User: An arginine juts from a strand of my target, a ferrous iron transporter FeoA-like domain-containing protein from Fusibacter.

Target: MALTNAVIGKHVVLNTINGSDKLKRKLRDMGLTDGVRFMPVLKTRNGPMVVEIRGTRLAISDQIAAMLDVTPASV

Starting nanobody: QVQLVESGGGLVQAGGSLRLSCTASGYTGKALYEAWYRQAPGKERELVAAINLADFIEYADSVKGRFTISRDNTKNTVSLQMDSLKPEDTAVYYCNALLEPPRTREIYEFWGQGTQVTVSS

The two are predicted to dock like this:
Amino acid sequence: MALTNAVIGKHVVLNTINGSDKLKRKLRDMGLTDGVRFMPVLKTRNGPMVVEIRGTRLAISDQIAAMLDVTPASV
Amino acid sequence: QVQLVESGGGLVQAGGSLRLSCTASGYTGKALYEAWYRQAPGKERELVAAINLADFIEYADSVKGRFTISRDNTKNTVSLQMDSLKPEDTAVYYCNALLEPPRTREIYEFWGQGTQVTVSS
Repeated sequence: MALTNAVIGKHVVLNTINGSDKLKRKLRDMGLTDGVRFMPVLKTRNGPMVVEIRGTRLAISDQIAAMLDVTPASV
Repeated sequence: QVQLVESGGGLVQAGGSLRLSCTASGYTGKALYEAWYRQAPGKERELVAAINLADFIEYADSVKGRFTISRDNTKNTVSLQMDSLKPEDTAVYYCNALLEPPRTREIYEFWGQGTQVTVSS
């Protein structure tokens, strides 16, 4: 599912980034690597989503969040 | 009390340049997200450029190659250099920030009051 549809406060695992190779490299550089476990923390009404990756909080736009295919993390 | 203060708007001829600045007064922590949005009359507000704490930068397709976002963390300032301006860039430009003060998990969203950019042909 797109990260935009993920449940705030629940961990997810990154499956795929749907974008150019340049975009994939940039997202991986900030910690969004294949198989990473992370959590959406906040979604603003008309703007960015905040995620927590390995204890660090980072914001990405809704457009970028829509390009991230994720699955709920297993317990 | 935190305020986002914008400057640098104005009237410019097509092909000209402007530099917008936004300073977060009253805040000494890190910004998770700093962005410029714009809104033209009769249109929805749209993202123009953004930068996050990890230096991930986004641009709207319509401004790529013409606009450059940058920040100076020592001054809590984010800037938007706008080159090769076109009449369709005419809008009110808004500064937006998500701030997470030190030693708290709370995230606060702030917007500036907006600065007018007008590009004449």

Where does the binder sit?

Model: It covers that arginine, target Arg57, and neighboring strands, loops and helices. Numbering is sequential along each chain, without an antibody scheme. All structures and binding effects here are computed predictions, not measurements. Each design makes replacements in the template, the best binder so far, and is compared with it.

User: What do L32F, Y33V, A54Y and E58Q do?

Model: They are expected to hurt badly. No reliable pose emerges, so no single replacement can be blamed. In the template, CDR1's Leu32 and Tyr33 cover the target's strands, while in CDR2 Ala54 touches target Leu58 and Glu58 hydrogen-bonds to target Ser61.

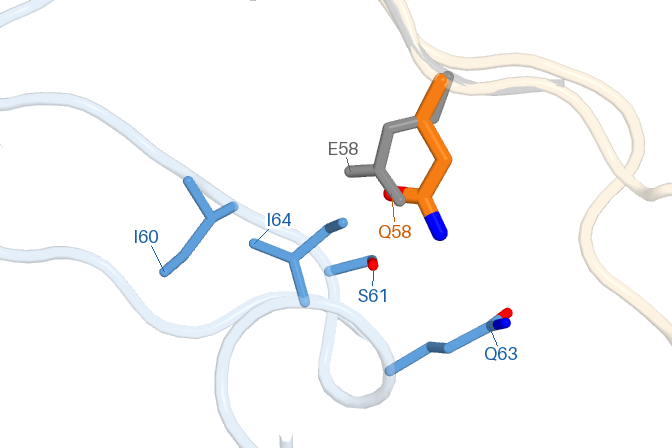
E58Q overlaid on the template's pose near target Ser61 and Ile64, with old side chains gray, new orange and target residues blue. Each close-up shows one of several predicted models, with close polar atoms joined by dashes; the discussion ignores those that don't recur across predictions.

User: And Y33I, E58T, N96E and I107K?

Model: These too are expected to hurt greatly, leaving the placement uncertain. CDR3's Ile107 lay against target Leu42 and Val50, a greasy surface that may not suit lysine's charge.

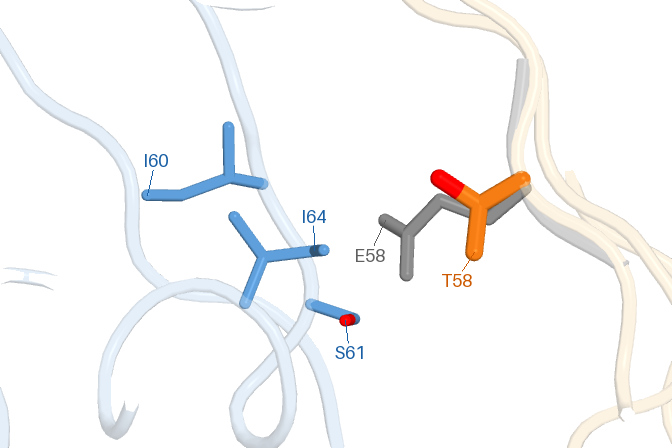
E58T overlaid on the template's pose near target Ser61 and Ile64.

User: E58D with R105W?

Model: The pair is expected to hurt. The shorter Asp58 still hydrogen-bonds to target Ser61, but no longer to its backbone. In CDR3, tryptophan keeps Arg105's backbone bond to target Arg57 but, being uncharged, gives up the salt bridge with target Glu52.

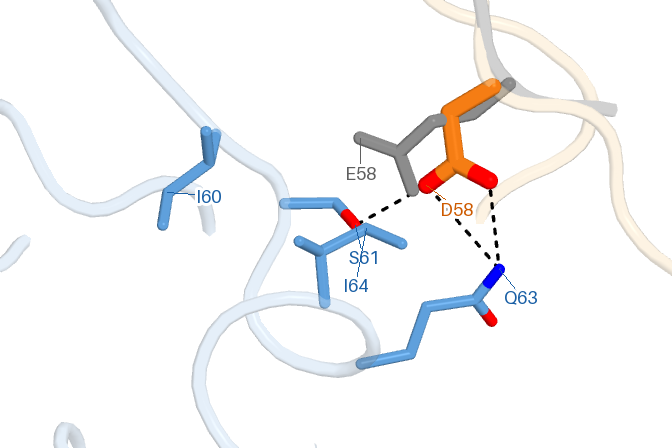
E58D beside target Ser61, Gln63 and Ile64.

User: What about L32S, Y33M, I57Q and I107W?

Model: They are expected to hurt. Small, polar Ser32 loses leucine's packing on target Val50 and Arg57. Met33 and Trp107 reach additional target residues, apparently without compensating, and binder Arg105 loses its backbone bond to target Arg57.

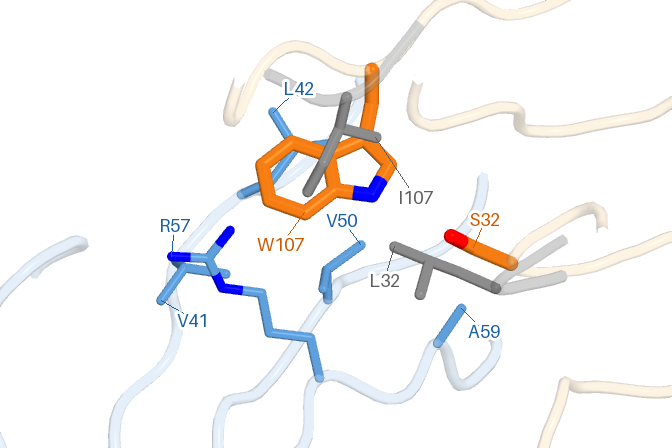
I107W and L32S around target Leu42, Val50 and Arg57.

User: K30R, N52I and E100L?

Model: Expect them to hurt considerably. Isoleucine cannot make the hydrogen bond from CDR2's Asn52 to the target's Ala59 backbone, and leucine removes the salt bridge from CDR3's Glu100 to target Arg57. Arg30, in CDR1, only grazes that arginine.

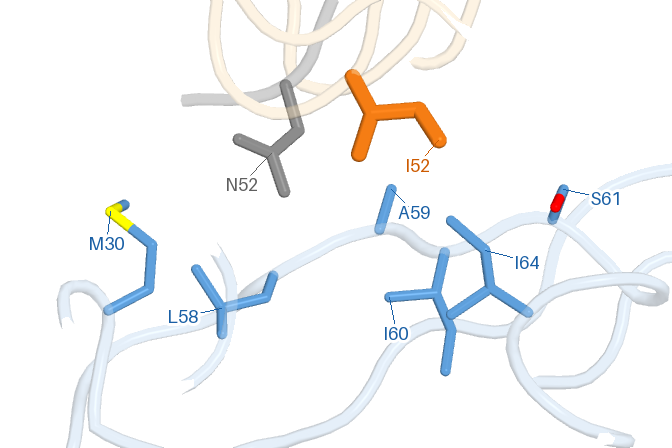
N52I near target Ala59, Ser61 and Ile64.

User: L99Y and I107V, both in CDR3?

Model: They are expected to make little difference. Neither residue at binder position 99 steadily touches the target. The smaller Val107 loses target Val50 but keeps Leu42, suggesting that modest trimming is tolerated.

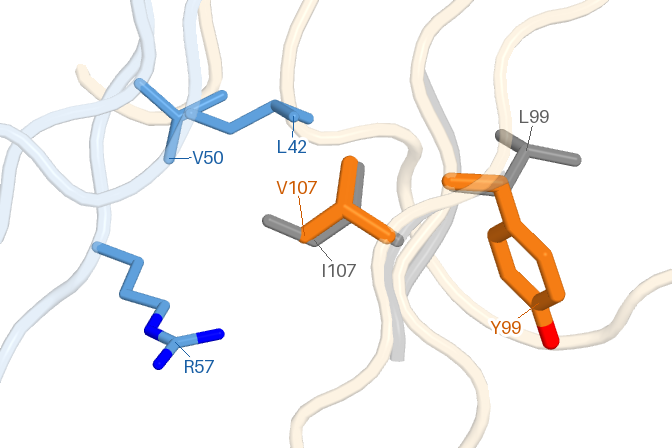
I107V and L99Y with target Leu42, Val50 and Arg57.

User: How do L32M, N52D and N96F fare?

Model: They are expected to hurt severely. Asp52 loses the bond to the target's Ala59 backbone, perhaps because aspartate lacks asparagine's hydrogen-bond donor. Met32 keeps target Val50 but loses Arg57, while CDR3's Phe96 gains packing on target Pro48.

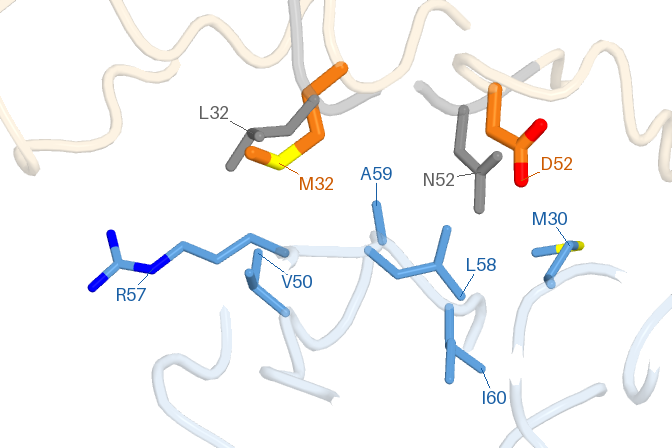
L32M and N52D near target Val50, Arg57 and Ala59.

User: F56R and L98W?

Model: These are expected to hurt heavily, and no dependable pose results. CDR2's Phe56 nestled among the target's helical Leu23, Leu27, Met30 and Ile64, probably a poor home for a charge. Tryptophan may also crowd target Thr44 and Pro48, where CDR3's Leu98 rested.

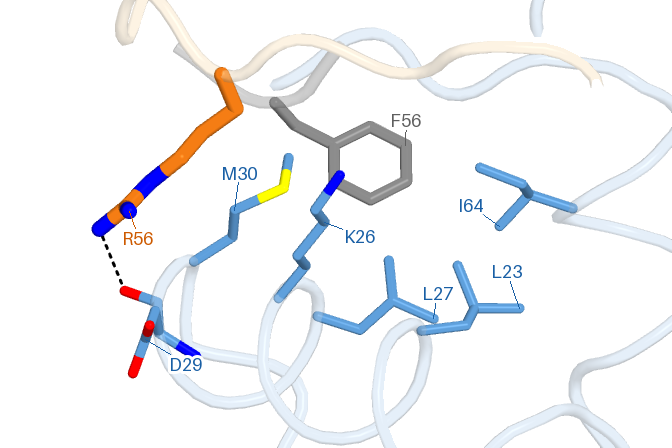
F56R with target Leu23, Lys26, Leu27, Met30 and Ile64.

User: L53H, L98P and E100M?

Model: The set is expected to hurt sharply. Pro98 exchanges target Thr44 for Val50 and may constrain CDR3, while neutral Met100 forfeits the salt bridge to target Arg57. CDR2's His53 does settle against target Leu58.

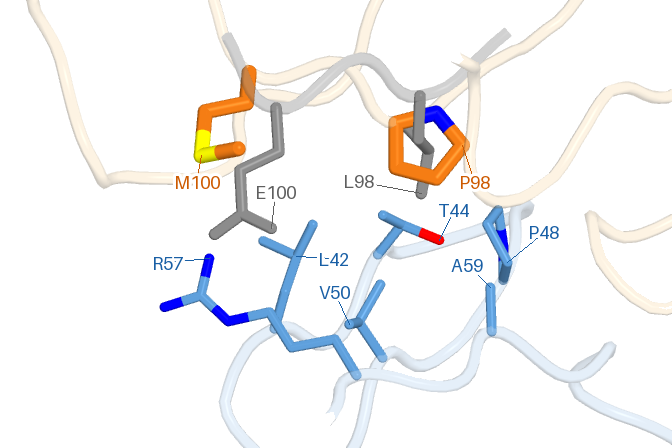
L98P and E100M near target Pro48, Val50 and Arg57.

User: L32Y and F56W?

Model: They are expected to hurt a great deal. Trp56 touches the same target residues as phenylalanine, but Tyr32 leaves target Val50, and binder Glu58 loses its bond to the target's Ser61 backbone. The added bulk may shift the fit.

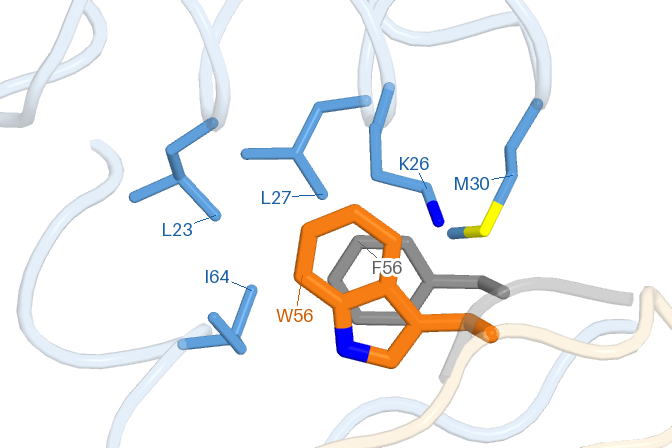
F56W among target Leu23, Leu27, Met30 and Ile64.

User: A54E and E109R?

Model: These are expected to help, and this design becomes the template. Glu54 extends to target Met30. In CDR3, Arg109 keeps glutamate's contact with target Thr44 and adds hydrogen bonds to the backbone of target Arg45 and Asn46, plausibly because arginine can donate to carbonyls. The binder's framework Tyr37 and Arg45 also bond to target Asn46.

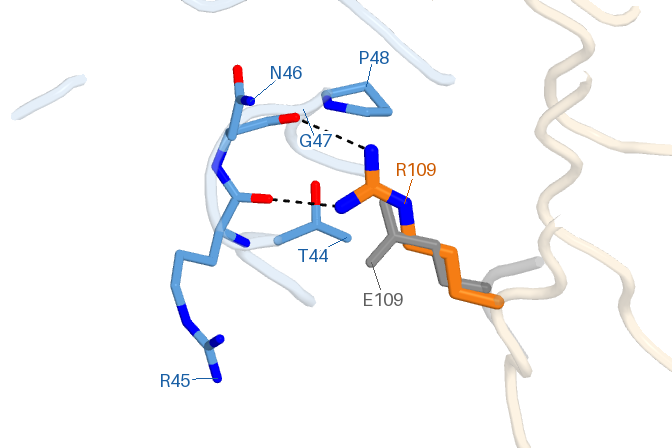
E109R beside target Thr44, Arg45 and Asn46.

User: From there, L98T and R105E?

Model: They are expected to hurt. The shorter Thr98 keeps target Pro48 but loses Thr44. Glu105 has no lasting contact, and target Glu52, formerly its salt-bridge partner, probably repels it.

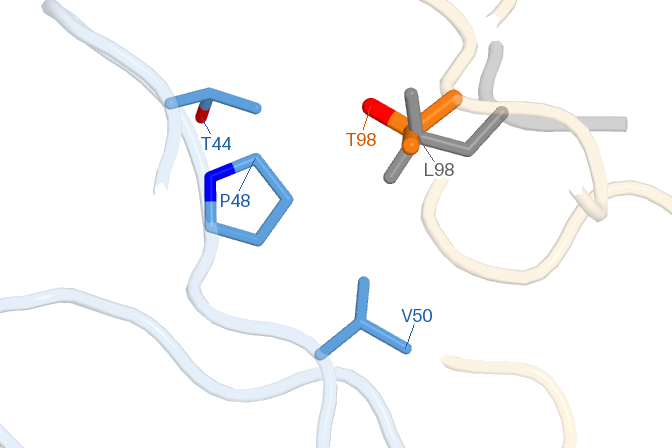
L98T near target Thr44, Pro48 and Val50.

User: Y33M with L98V?

Model: This pair is expected to hurt markedly. Met33 adds target Ile60 to tyrosine's contacts, but Val98, like threonine, falls short of target Thr44. The framework's Tyr37 and Arg45 lose their bonds to target Asn46.

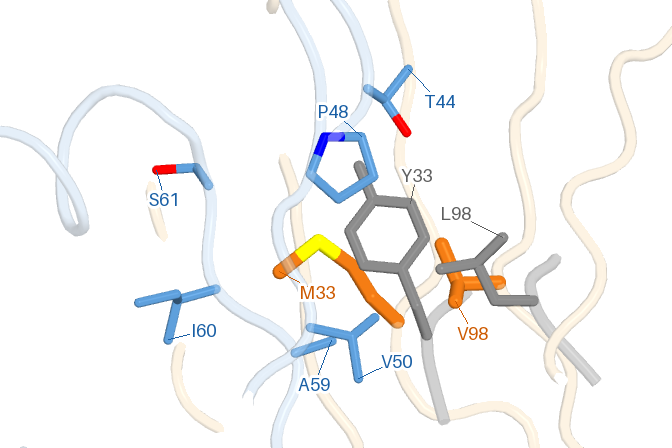
Y33M and L98V near target Thr44, Pro48 and Ile60.

User: What about K30R, N52I and E100L on this template?

Model: Here they are expected to help, giving a new template. Asn52's hydrogen bond and Glu100's salt bridge disappear as before, but Arg30 now bonds to the target's Arg57 backbone, and binder Leu53's backbone to target Lys26. The same replacements were strongly unfavorable without A54E and E109R, so their effect seems to depend on the surrounding pose.

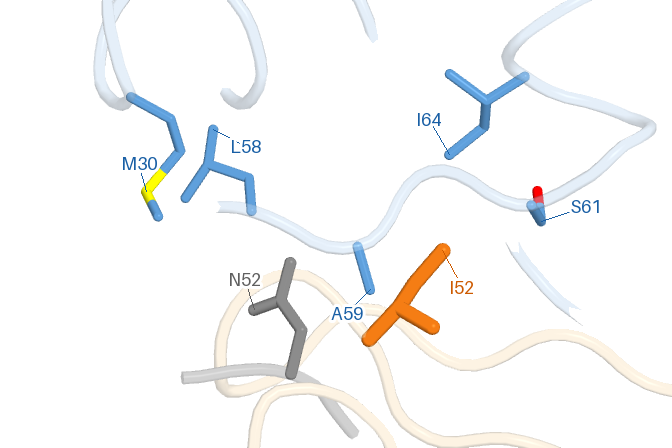
N52I with target Met30, Ala59, Ser61 and Ile64.

User: R30I, D55W and R109K?

Model: They are expected to hurt substantially. Ile30 cannot make arginine's hydrogen bond, and CDR2's Trp55 trades a salt bridge with target Lys26 for packing. Lys109 loses hold of the target's loop despite keeping the charge, suggesting that arginine's reach and forked tip matter.

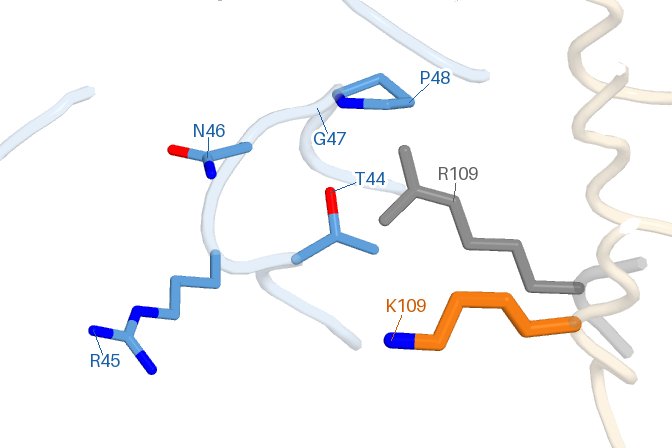
R109K near target Thr44, Arg45 and Asn46.

User: L32F, Y33D, I52P and I107L?

Model: These are expected to hurt badly, with no trustworthy pose to explain why. Asp33 puts a charge where tyrosine covered target Pro48, and Pro52 could distort CDR2.

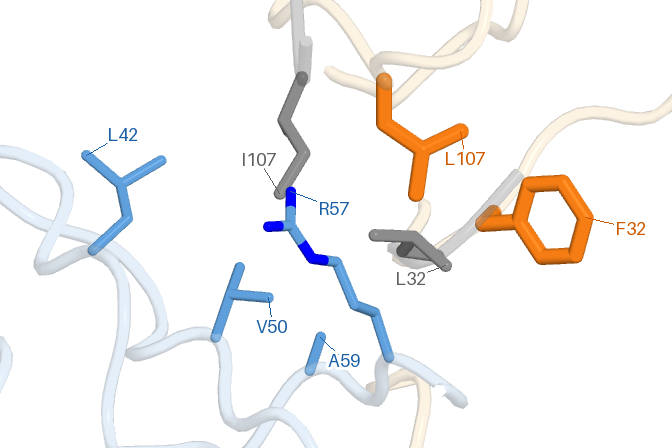
L32F and I107L overlaid on the template's pose near target Val50 and Arg57.

User: L32I, I52V, P101S and I107V?

Model: Together they are expected to help, and all carry forward. Ile32 moves from target Val50 to Ala59, and Val107 keeps only target Val50. Val52 still sits loosely, and CDR3's Ser101 makes no stable contact. Binder Arg30 gains a bond to target Thr56 and binder Leu53 meets target Met30, so the benefit may be indirect.

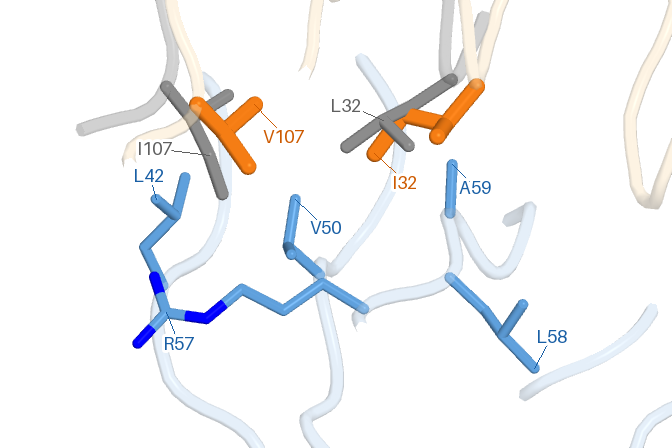
L32I and I107V near target Val50, Arg57 and Ala59.

User: E54L and R109E?

Model: The pair is expected to hurt. Leu54 keeps target Met30 but drops the salt bridge that Glu54 now makes with target Lys26. Glu109 still touches target Thr44 but cannot donate hydrogen bonds to the adjoining backbone.

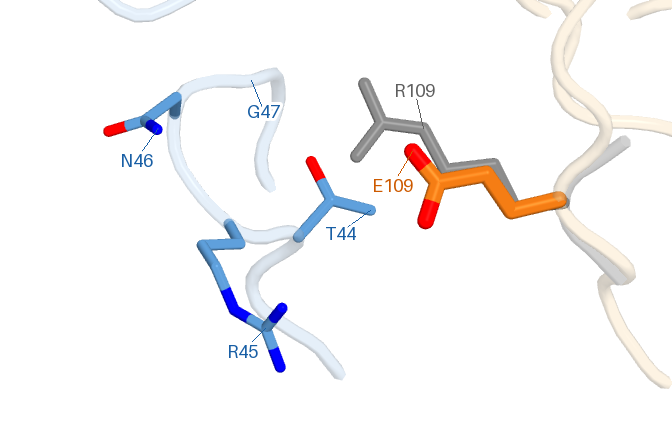
R109E beside target Thr44, Arg45 and Asn46.

User: E54Q and D55N?

Model: They are expected to leave binding about unchanged, so the template stays. Both salt bridges to target Lys26 go, but Asn55 hydrogen-bonds to it and Gln54 retains target Met30. Neutral polar groups apparently suffice.

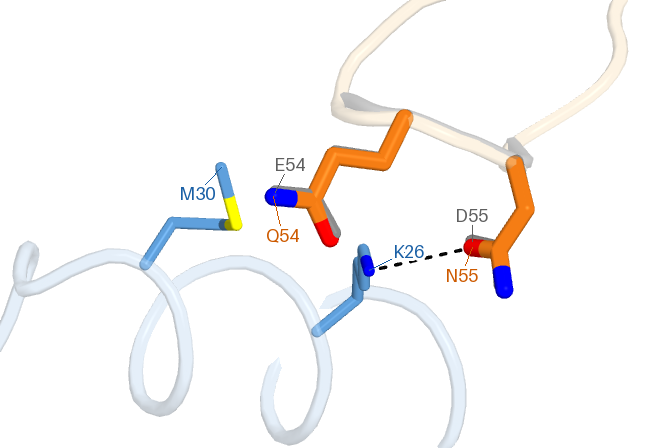
E54Q and D55N with target Lys26 and Met30.

User: Which design is best overall?

Model: The one carrying K30R, L32I, N52V, A54E, E100L, P101S, I107V and E109R. It is predicted to bind far better than the start, with a confidently modelled interface.

Final nanobody: QVQLVESGGGLVQAGGSLRLSCTASGYTGRAIYEAWYRQAPGKERELVAAIVLEDFIEYADSVKGRFTISRDNTKNTVSLQMDSLKPEDTAVYYCNALLLSPRTREVYRFWGQGTQVTVSS

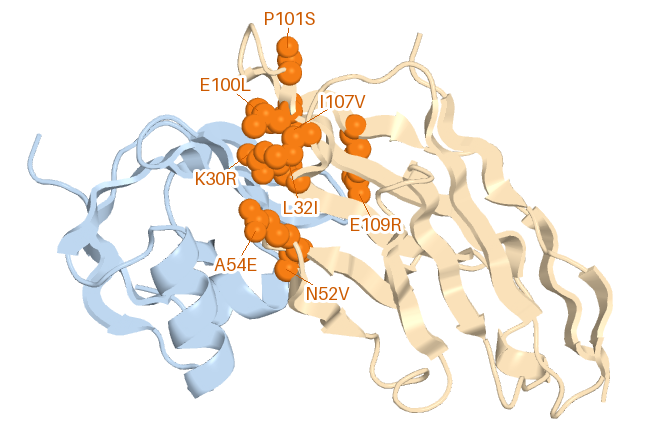
The final complex, with the target pale blue, the binder pale orange and changed side chains as orange spheres.

User: What does this target want from a binder?

Model: The predictions favor nonpolar cover for the target's strands: binder Tyr33 and Leu98 over Pro48, Ile32 on Ala59 and Val107 on Val50. Against the target's helices, they favor binder Leu53 and Phe56, with acids or amides at binder positions 54 and 55 near target Lys26.

Around these, they favor binder Glu58 bonding to target Ser61 and arginines at binder positions 30, 105 and 109, meeting target Thr56, Glu52 and the Arg45–Asn46 backbone respectively. A salt bridge to target Arg57 appears dispensable.

They disfavor designs with aromatics at binder position 32, charges on the greasy patches, shorter side chains at 98, or replacements of those arginines. Because replacements always came in groups, each single-position preference remains an inference.